The target was a histidine kinase from Enterobacterales, possibly a single domain of it: MSSHIPDDLPVLFAPPLWIEQILHNIVHNAVQAQDDNAAGTAWINLAAQTSDNGISITITDGGPGLSELALQQVFMPFFTTRAAGIGLGMALTETLIQRLNGSINVCNIAGLGGASFTLWLPVHPQEE

The starting binder was a nanobody, numbered sequentially along its chain: EVQLVESGGGLVQAGGSLRLSCVASGISLEYNVNAWYRQPPGNERDWVATILGDRIEEADSVKGRFTVSRDNAKNTLYLQMNSLEPEDTATYYCWDHSFQIWGQGTLVTVSS

Folding the sequences together gives this model.
């Protein structure tokens, strides 16, 4: 796994446990996508940067990417393409991100073959 | 705010070369997935090349002729196009995956 996390990122006003859970679930999904050793060389790239009064984090893997069905349903509860998976991790991930007024998207990467998840989290997720 | 601006398109004879540039503002490209696409007249947008760090892939139709690169100091993505053919005539777009944004495009016309 390679990562780029700048020293000058803003501090997020969000529960640390929520951030940990979000990142863990996305990275775990990327690891599982590559478990079948189909490519022979597994990789994950994580990059973060300041964006629009928040932080953008992109997690890209060297796996086979997502089917059209999976692209549409990866955040649905109990959706999984893995026999051992329960399918709750990415649904929880989207829920936590939405509660922080952020966003998450997924896309396949042309040419490189993998899936890429991009999340954005504002510095002040609940301004009331 | 976040923008990608392509330049370097124009009219070139078959067999010639062009270098396209894509300047980013509001984001850093260095660690992002970036790509070039092209849209031939009357057709859909086709993938041309993708870069992430030192991972690069080009479409089979351009492999060996086109080279993608990035200058991090200038926050600029390049497409070096050699041995151009009339079939390469298209509007060329750069793409940033992290922000899911396109540039406005630059037209390349290859005459025989």
């Amino acid at each position: 796994m390679s990562s780029h996390i700048p020293d000058d990122l803003p501090v997020l006003f969000a529960p640390p446990l929520w951030i940990e859970q979000i990142l863990h679930n996305i990275v775990h999904n990327a690891v599982q996508a590559q478990d079948d050793n189909a490519a022979g060389t597994a990789w994950i790239n994580l990059a973060a940067q300041t964006s629009d009064n928040g932080i953008s984090i992109t997690i890209t893997d060297g796996g086979p990417g997502l089917s059209e069905l999976a692209l549409q349903q990866v955040f649905m509860p109990f959706f999984t393409t893995r026999a051992a998976g329960i399918g709750l991790g990415m649904a929880l991930t989207e829920t936590l991100i939405q509660r922080l007024n952020g966003s998450i998207n997924v896309c396949n990467i042309a040419g490189l073959g993998g899936a890429s998840f991009t999340l954005w989290l504002p510095v002040h997720p609940q301004e009331e | 705010e976040v923008q990608l601006v392509e330049s370097g398109g124009g009219l070139v004879q078959a067999g010639g070369s062009l270098r396209l540039s894509c300047v980013a503002s509001g984001i850093s490209l260095e660690y992002n997935v970036n790509a070039w696409y092209r849209q031939p007249p009357g057709n859909e947008r086709d993938w041309v090349a993708t870069i992430l760090g030192d991972r690069i892939e080009e479409a089979d139709s351009v492999k060996g002729r086109f080279t993608v690169s990035r200058d991090n100091a200038k926050n600029t993505l390049y497409l070096q196009m050699n041995s151009l053919e009339p079939e390469d005539t298209a509007t060329y777009y750069c793409w940033d995956h992290s922000f899911q944004i396109w540039g406005q495009g630059t037209l390349v016309t290859v005459s025989s």

All structures and binding effects described here came from computation, and none was measured.

The first mutant carried R55→I in CDR2, where the arginine had packed against target W43. In the predictions, this change seemed highly unfavorable to binding, and the starting design remained the baseline. The mutant could not be placed reliably on the target, so its contacts were unknown. Arginine can lay its long chain and flat, charged tip across a tryptophan ring, which a short, branched isoleucine probably could not reproduce.

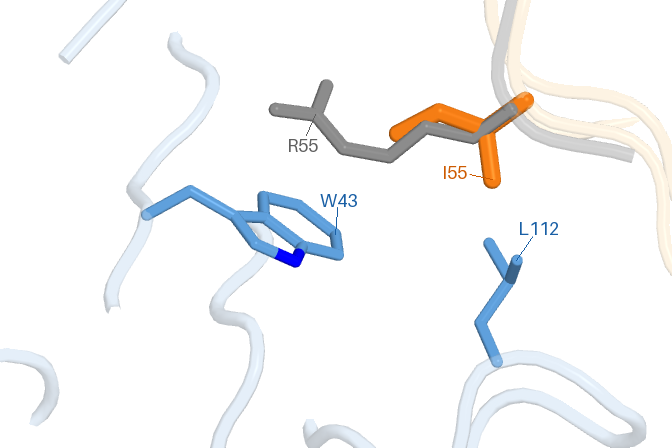
R55→I with target W43 and L112, showing the old side chain in gray, the new one in orange and the target's residues in blue. These views use one predicted model apiece and draw its polar contacts as dashes; the text goes by what most predictions agree on, which may be fewer bonds.

G53→N added a side chain at a CDR2 position that had made no steady contact with the target. The change left the nanobody a stronger predicted binder, and this mutant became the baseline. N53 formed a hydrogen bond to target N45, while the bond from binder N32 to target Q49 disappeared. Two asparagine amides can each donate and accept hydrogen bonds, and their pairing likely accounted for the gain.

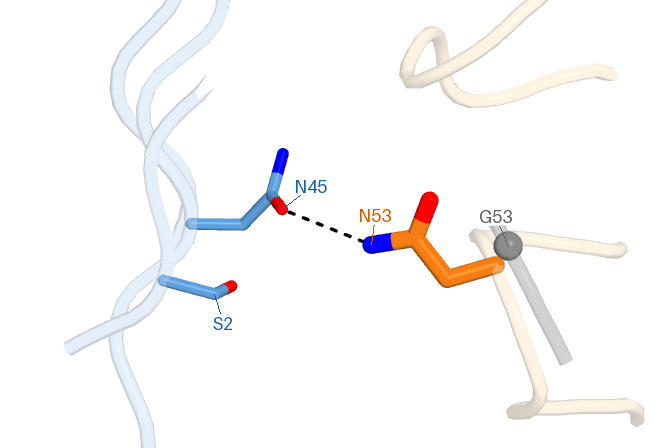
G53→N with target S2 and N45.

In CDR3, F99→K replaced a ring that had rested on target Q49, S51 and S56. Due to this change, the modelled interaction was undermined, and the phenylalanine was kept. K99 gained a hydrogen bond to target S51 and a salt bridge with target D52, but the packing was lost, as was the bond from binder S98 to target T58. Polar contacts compete with water and may have been poor compensation for the ring's broad surface.

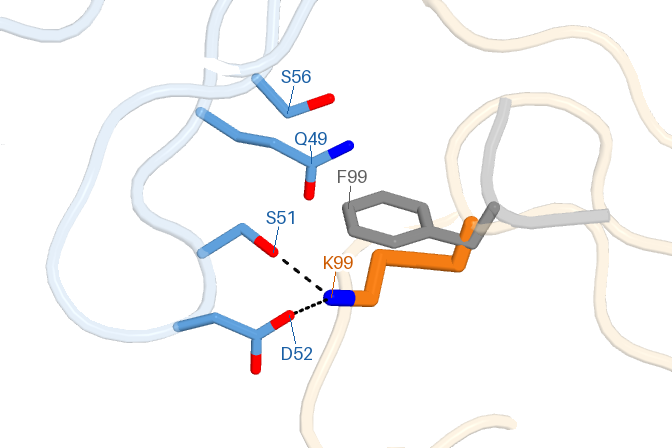
F99→K with target Q49, S51, D52 and S56.

L52→E altered a CDR2 leucine that had packed against target W43, N45, T60 and L112. With this change in place, the baseline was predicted to be the better binder, and it was retained. E52 reached only W43. Binder N53 and the backbone of binder Y31 both lost their hydrogen bonds to target N45, although binder N32 regained its bond to target Q49. A carboxylate was probably ill suited to this partly hydrophobic patch and may have unsettled its neighbors.

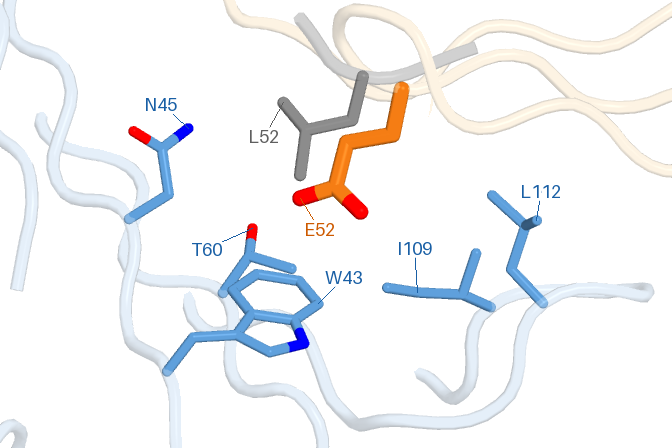
L52→E with target W43, N45, T60, I109 and L112.

I27→T changed a CDR1 residue that had only grazed target Q49. Incorporating it reduced the predicted affinity, so it was dropped. T27 gained a hydrogen bond to Q49, and the contacts therefore did not explain the decline. The isoleucine may have helped to support the loop's shape.

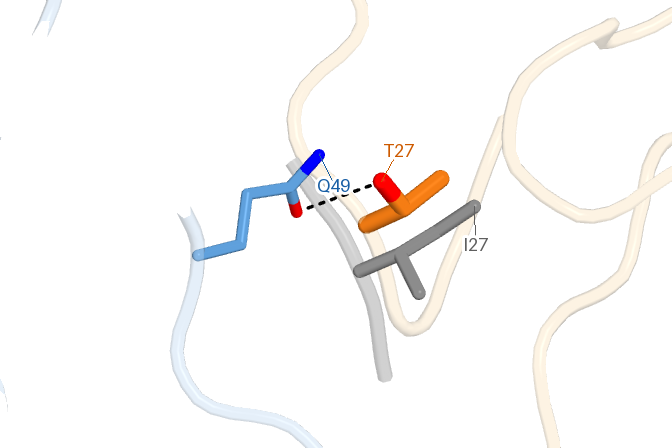
I27→T with target Q49.

Also in CDR1, Y31→T removed a tyrosine that had packed on target H4 and hydrogen-bonded through its backbone to target N45. Placed in the baseline, the change appeared unfavorable to modelled binding and was not kept. T31 still touched H4, but the backbone bond was absent. The small side chain presumably covered the histidine less well than an aromatic ring had.

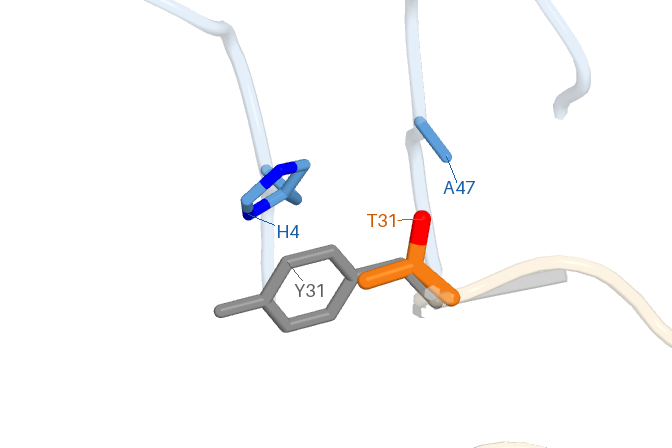
Y31→T with target H4 and A47.

F99→L put an aliphatic side chain in place of the CDR3 ring that lay on target Q49, S51 and S56. This left the nanobody a weaker predicted binder, and the baseline stood. L99 merely brushed the two serines, and binder S98 again lost its bond to target T58. Together with the lysine mutant, this suggested that the ring's size and flatness mattered more than hydrophobicity alone.

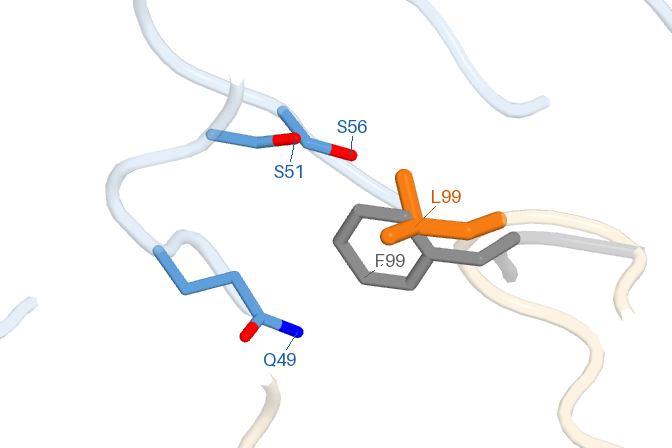
F99→L with target Q49, S51 and S56.

S98→N replaced the CDR3 serine that had hydrogen-bonded to target T58. The computed interaction was essentially undisturbed by the change, which was not adopted. N98 packed against T58 instead. Binder N32 recovered its bond to target Q49, while binder L52 lost contact with target T60. These shifts may have canceled out, and the serine's hydrogen bond appeared replaceable.

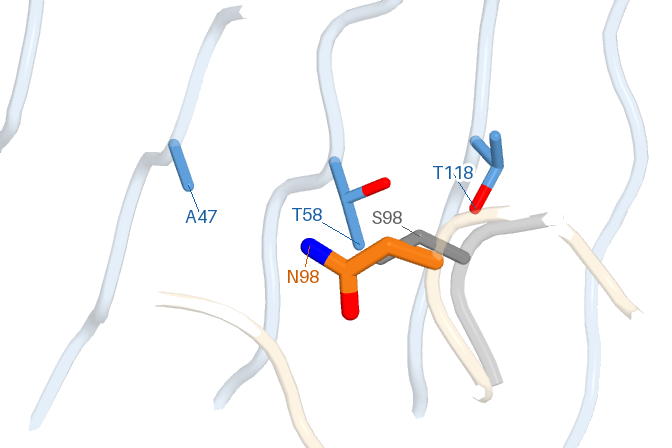
S98→N with target A47, T58 and T118.

H97→S shortened a CDR3 residue that had packed on target C107, I109 and S116 and hydrogen-bonded to S116. With this change, the mutant roughly matched the baseline as a predicted binder, and the histidine stayed. The backbone of S97 bonded to target T118, binder W95 packed on target C107 and I109, and binder Q100 bonded to the backbone of target V106. Meanwhile, binder S98 lost target T58, and binder F99 lost target Q49 and S51. The loop seemed to have compensated by settling into a different arrangement.

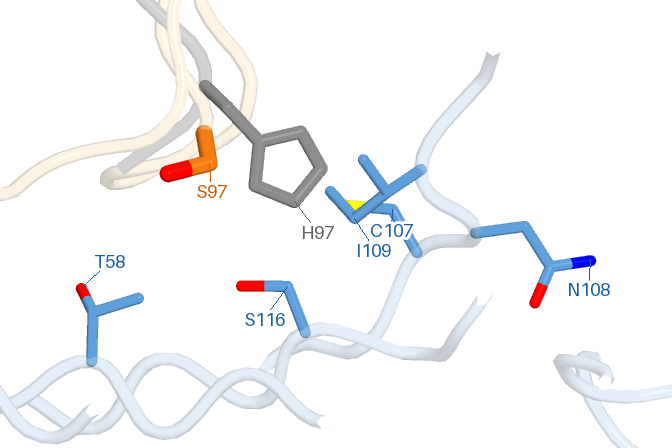
H97→S with target T58, C107, N108, I109 and S116.

S28→N changed a CDR1 residue whose backbone had hydrogen-bonded to target Q49. Incorporating it did not appreciably alter the predicted affinity, and the baseline was unchanged. N28 made the same bond, as might be expected of a contact that did not involve the side chain.

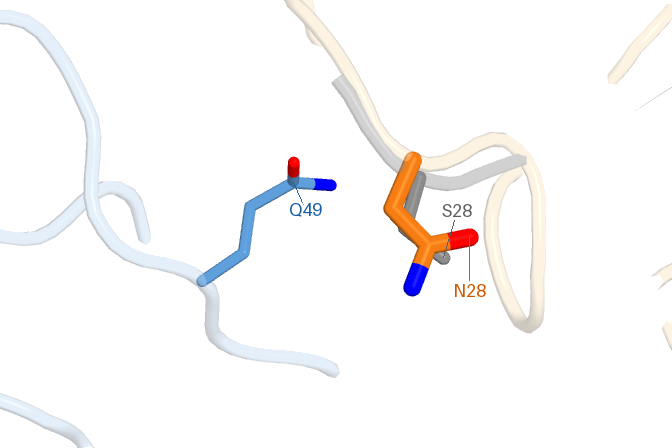
S28→N with target Q49.

S98→P substituted proline for the CDR3 serine bonded to target T58. The change seemed favorable to predicted binding, and this mutant, which also carried N53, became the baseline. P98 packed on target T118, binder W95 packed on target I109, and binder N32 regained its bond to target Q49. The backbone bonds from binder S28 to target Q49 and from binder Y31 to target N45 were lost, along with the contact between binder F99 and target S51. Proline restricts the backbone and may have held CDR3 in a shape that fitted the target's strands, which neither serine nor asparagine would have enforced.

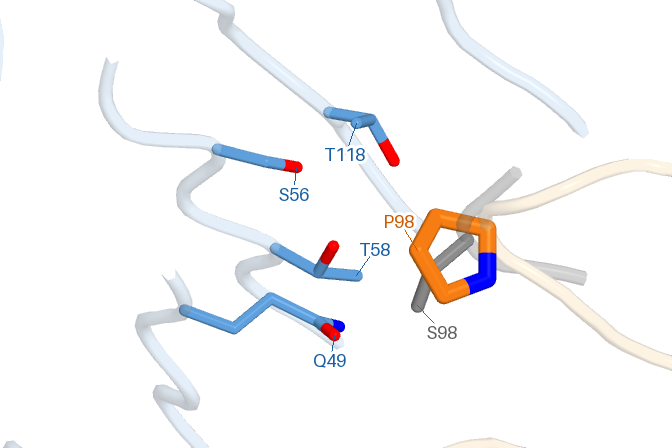
S98→P with target Q49, S56, T58 and T118.

In CDR1, N32→T removed the amide that had hydrogen-bonded to target Q49. It left the nanobody a weaker binder in the model and was discarded. T32 made only marginal contact with Q49, and binder W95 no longer packed on target I109. Threonine's hydroxyl probably lay too close to the backbone to reach the glutamine.

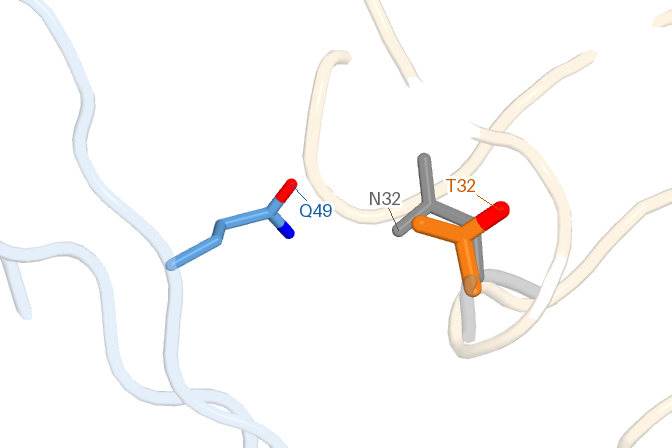
N32→T with target Q49.

Q100→W enlarged a CDR3 residue that had lain just within reach of target C107. Due to this change, the predicted interaction was weakened, and the glutamine was retained. W100 did pack on C107, so the contacts gave no reason for the loss. The bulky ring may have been awkward for the loop to accommodate.

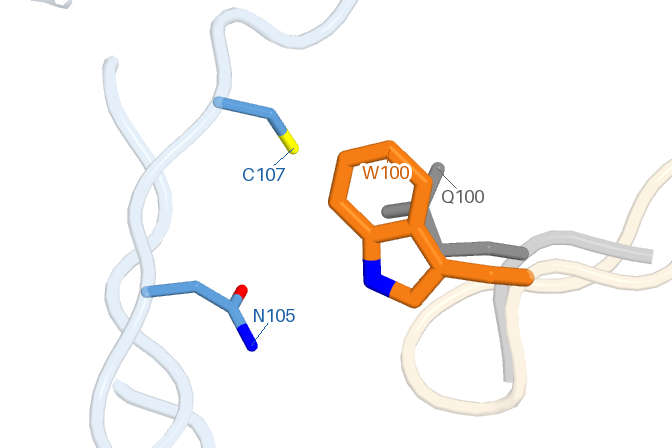
Q100→W with target N105 and C107.

W95→Y exchanged aromatic residues at the base of CDR3, where the tryptophan had packed on target I109. With the tyrosine in place, the baseline was about equaled as a predicted binder and was not replaced. Y95 had no consistent target contact, and binder H97 lost its packing on target C107. Both contacts apparently contributed little in this setting.

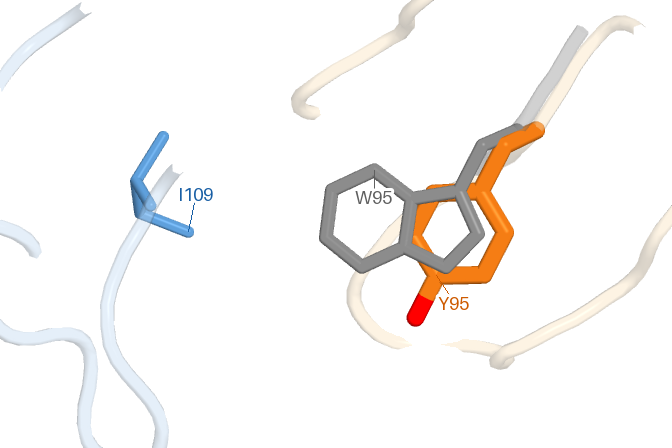
W95→Y with target I109.

N32→S placed a small hydroxyl side chain at the CDR1 position that had bonded to target Q49. Incorporating it lowered the computed affinity, and the asparagine was kept. S32 scarcely reached Q49, although binder E30 now packed on and hydrogen-bonded to target H4, and binder Y31 packed on target P6. As with threonine, the side chain was likely too short, and the new contacts near the target's N-terminus did not make up for it.

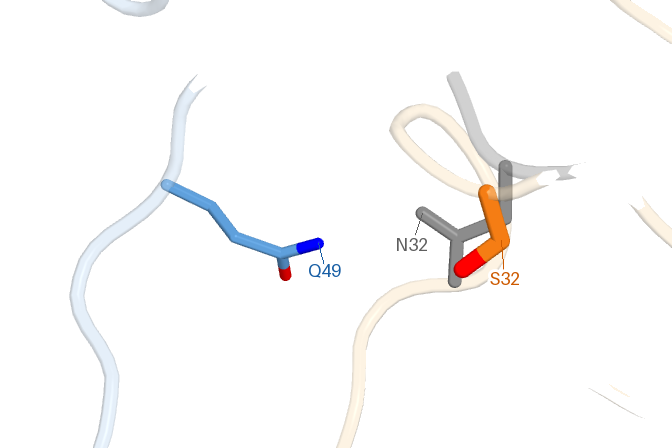
N32→S with target Q49.

H97→S was then made in the baseline containing P98, where the histidine still packed on target C107, I109 and S116 and bonded to S116. Here the change seemed unfavorable to predicted binding, and it was not carried forward. S97 kept a hydrogen bond to S116 but none of the packing. Binder P98 shifted from target T118 to T58, binder W95 reached target C107, and the backbone of binder S28 bonded to target Q49. The same change had been neutral beside S98, so the stiffer loop may have been less able to compensate for the missing ring.

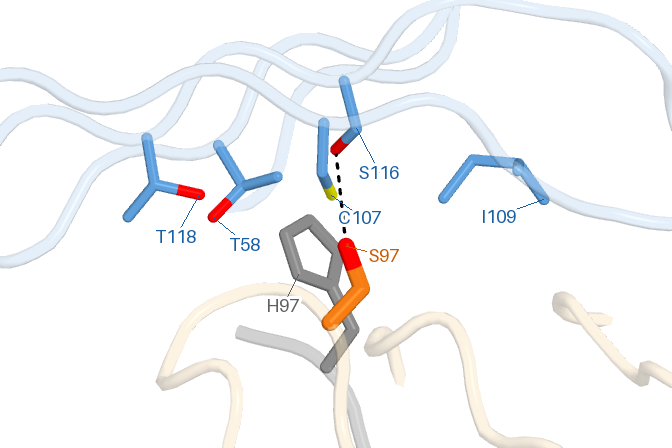
H97→S with target T58, C107, I109, S116 and T118.

Y31→H placed a smaller ring at the CDR1 position that had packed on target H4. It left the nanobody an about equally good predicted binder, and the tyrosine was retained. H31 preserved the packing and added a hydrogen bond to H4. Set against the earlier threonine mutant, this suggested that a ring was the useful feature, with the extra bond adding little.

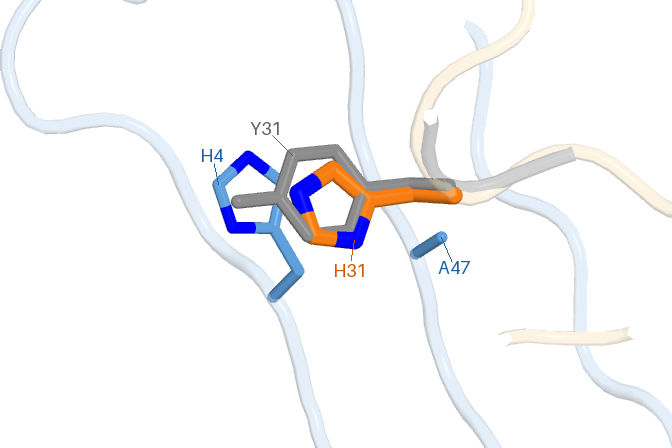
Y31→H with target H4 and A47.

The best design carried G53→N + S98→P. It was predicted to bind far better than the starting nanobody, and its interface was modelled with confidence. Its sequence was: EVQLVESGGGLVQAGGSLRLSCVASGISLEYNVNAWYRQPPGNERDWVATILNDRIEEADSVKGRFTVSRDNAKNTLYLQMNSLEPEDTATYYCWDHPFQIWGQGTLVTVSS

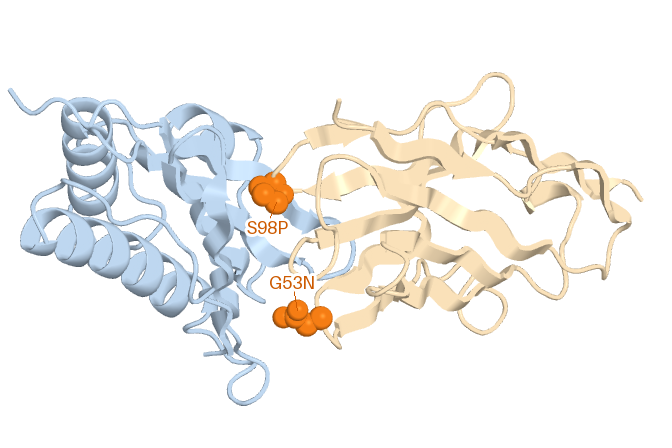
The final complex, with the target in pale blue, the binder in pale orange and the side chains that differ from the start as orange spheres.

Overall, the predictions favored a binder that covered the target's strands and adjoining loops with well-fitted packing and a few amide hydrogen bonds. In CDR2, they favored arginine at 55 against target W43, a hydrophobic leucine at 52 between target W43 and L112, and asparagine at 53 facing target N45. In CDR1, they favored a ring at 31 against target H4, an amide at 32 long enough to reach target Q49, and isoleucine over threonine at 27. In CDR3, they favored proline at 98 on target T118, flanked by histidine at 97 over target C107, I109 and S116 and by phenylalanine at 99 on target Q49. Binder V33, W47, T50 and E57 also contacted the target's I109–L112 segment, but their contributions were not tested.

The changes to avoid, by these predictions, were isoleucine at binder position 55 above all, then a negative charge at 52, short hydroxyl side chains at 31 or 32, loss of the ring at 99 or, beside the proline, at 97, and tryptophan at 100. A new hydrogen bond or salt bridge was not in itself a sign of better predicted binding, particularly when it came at the expense of packing.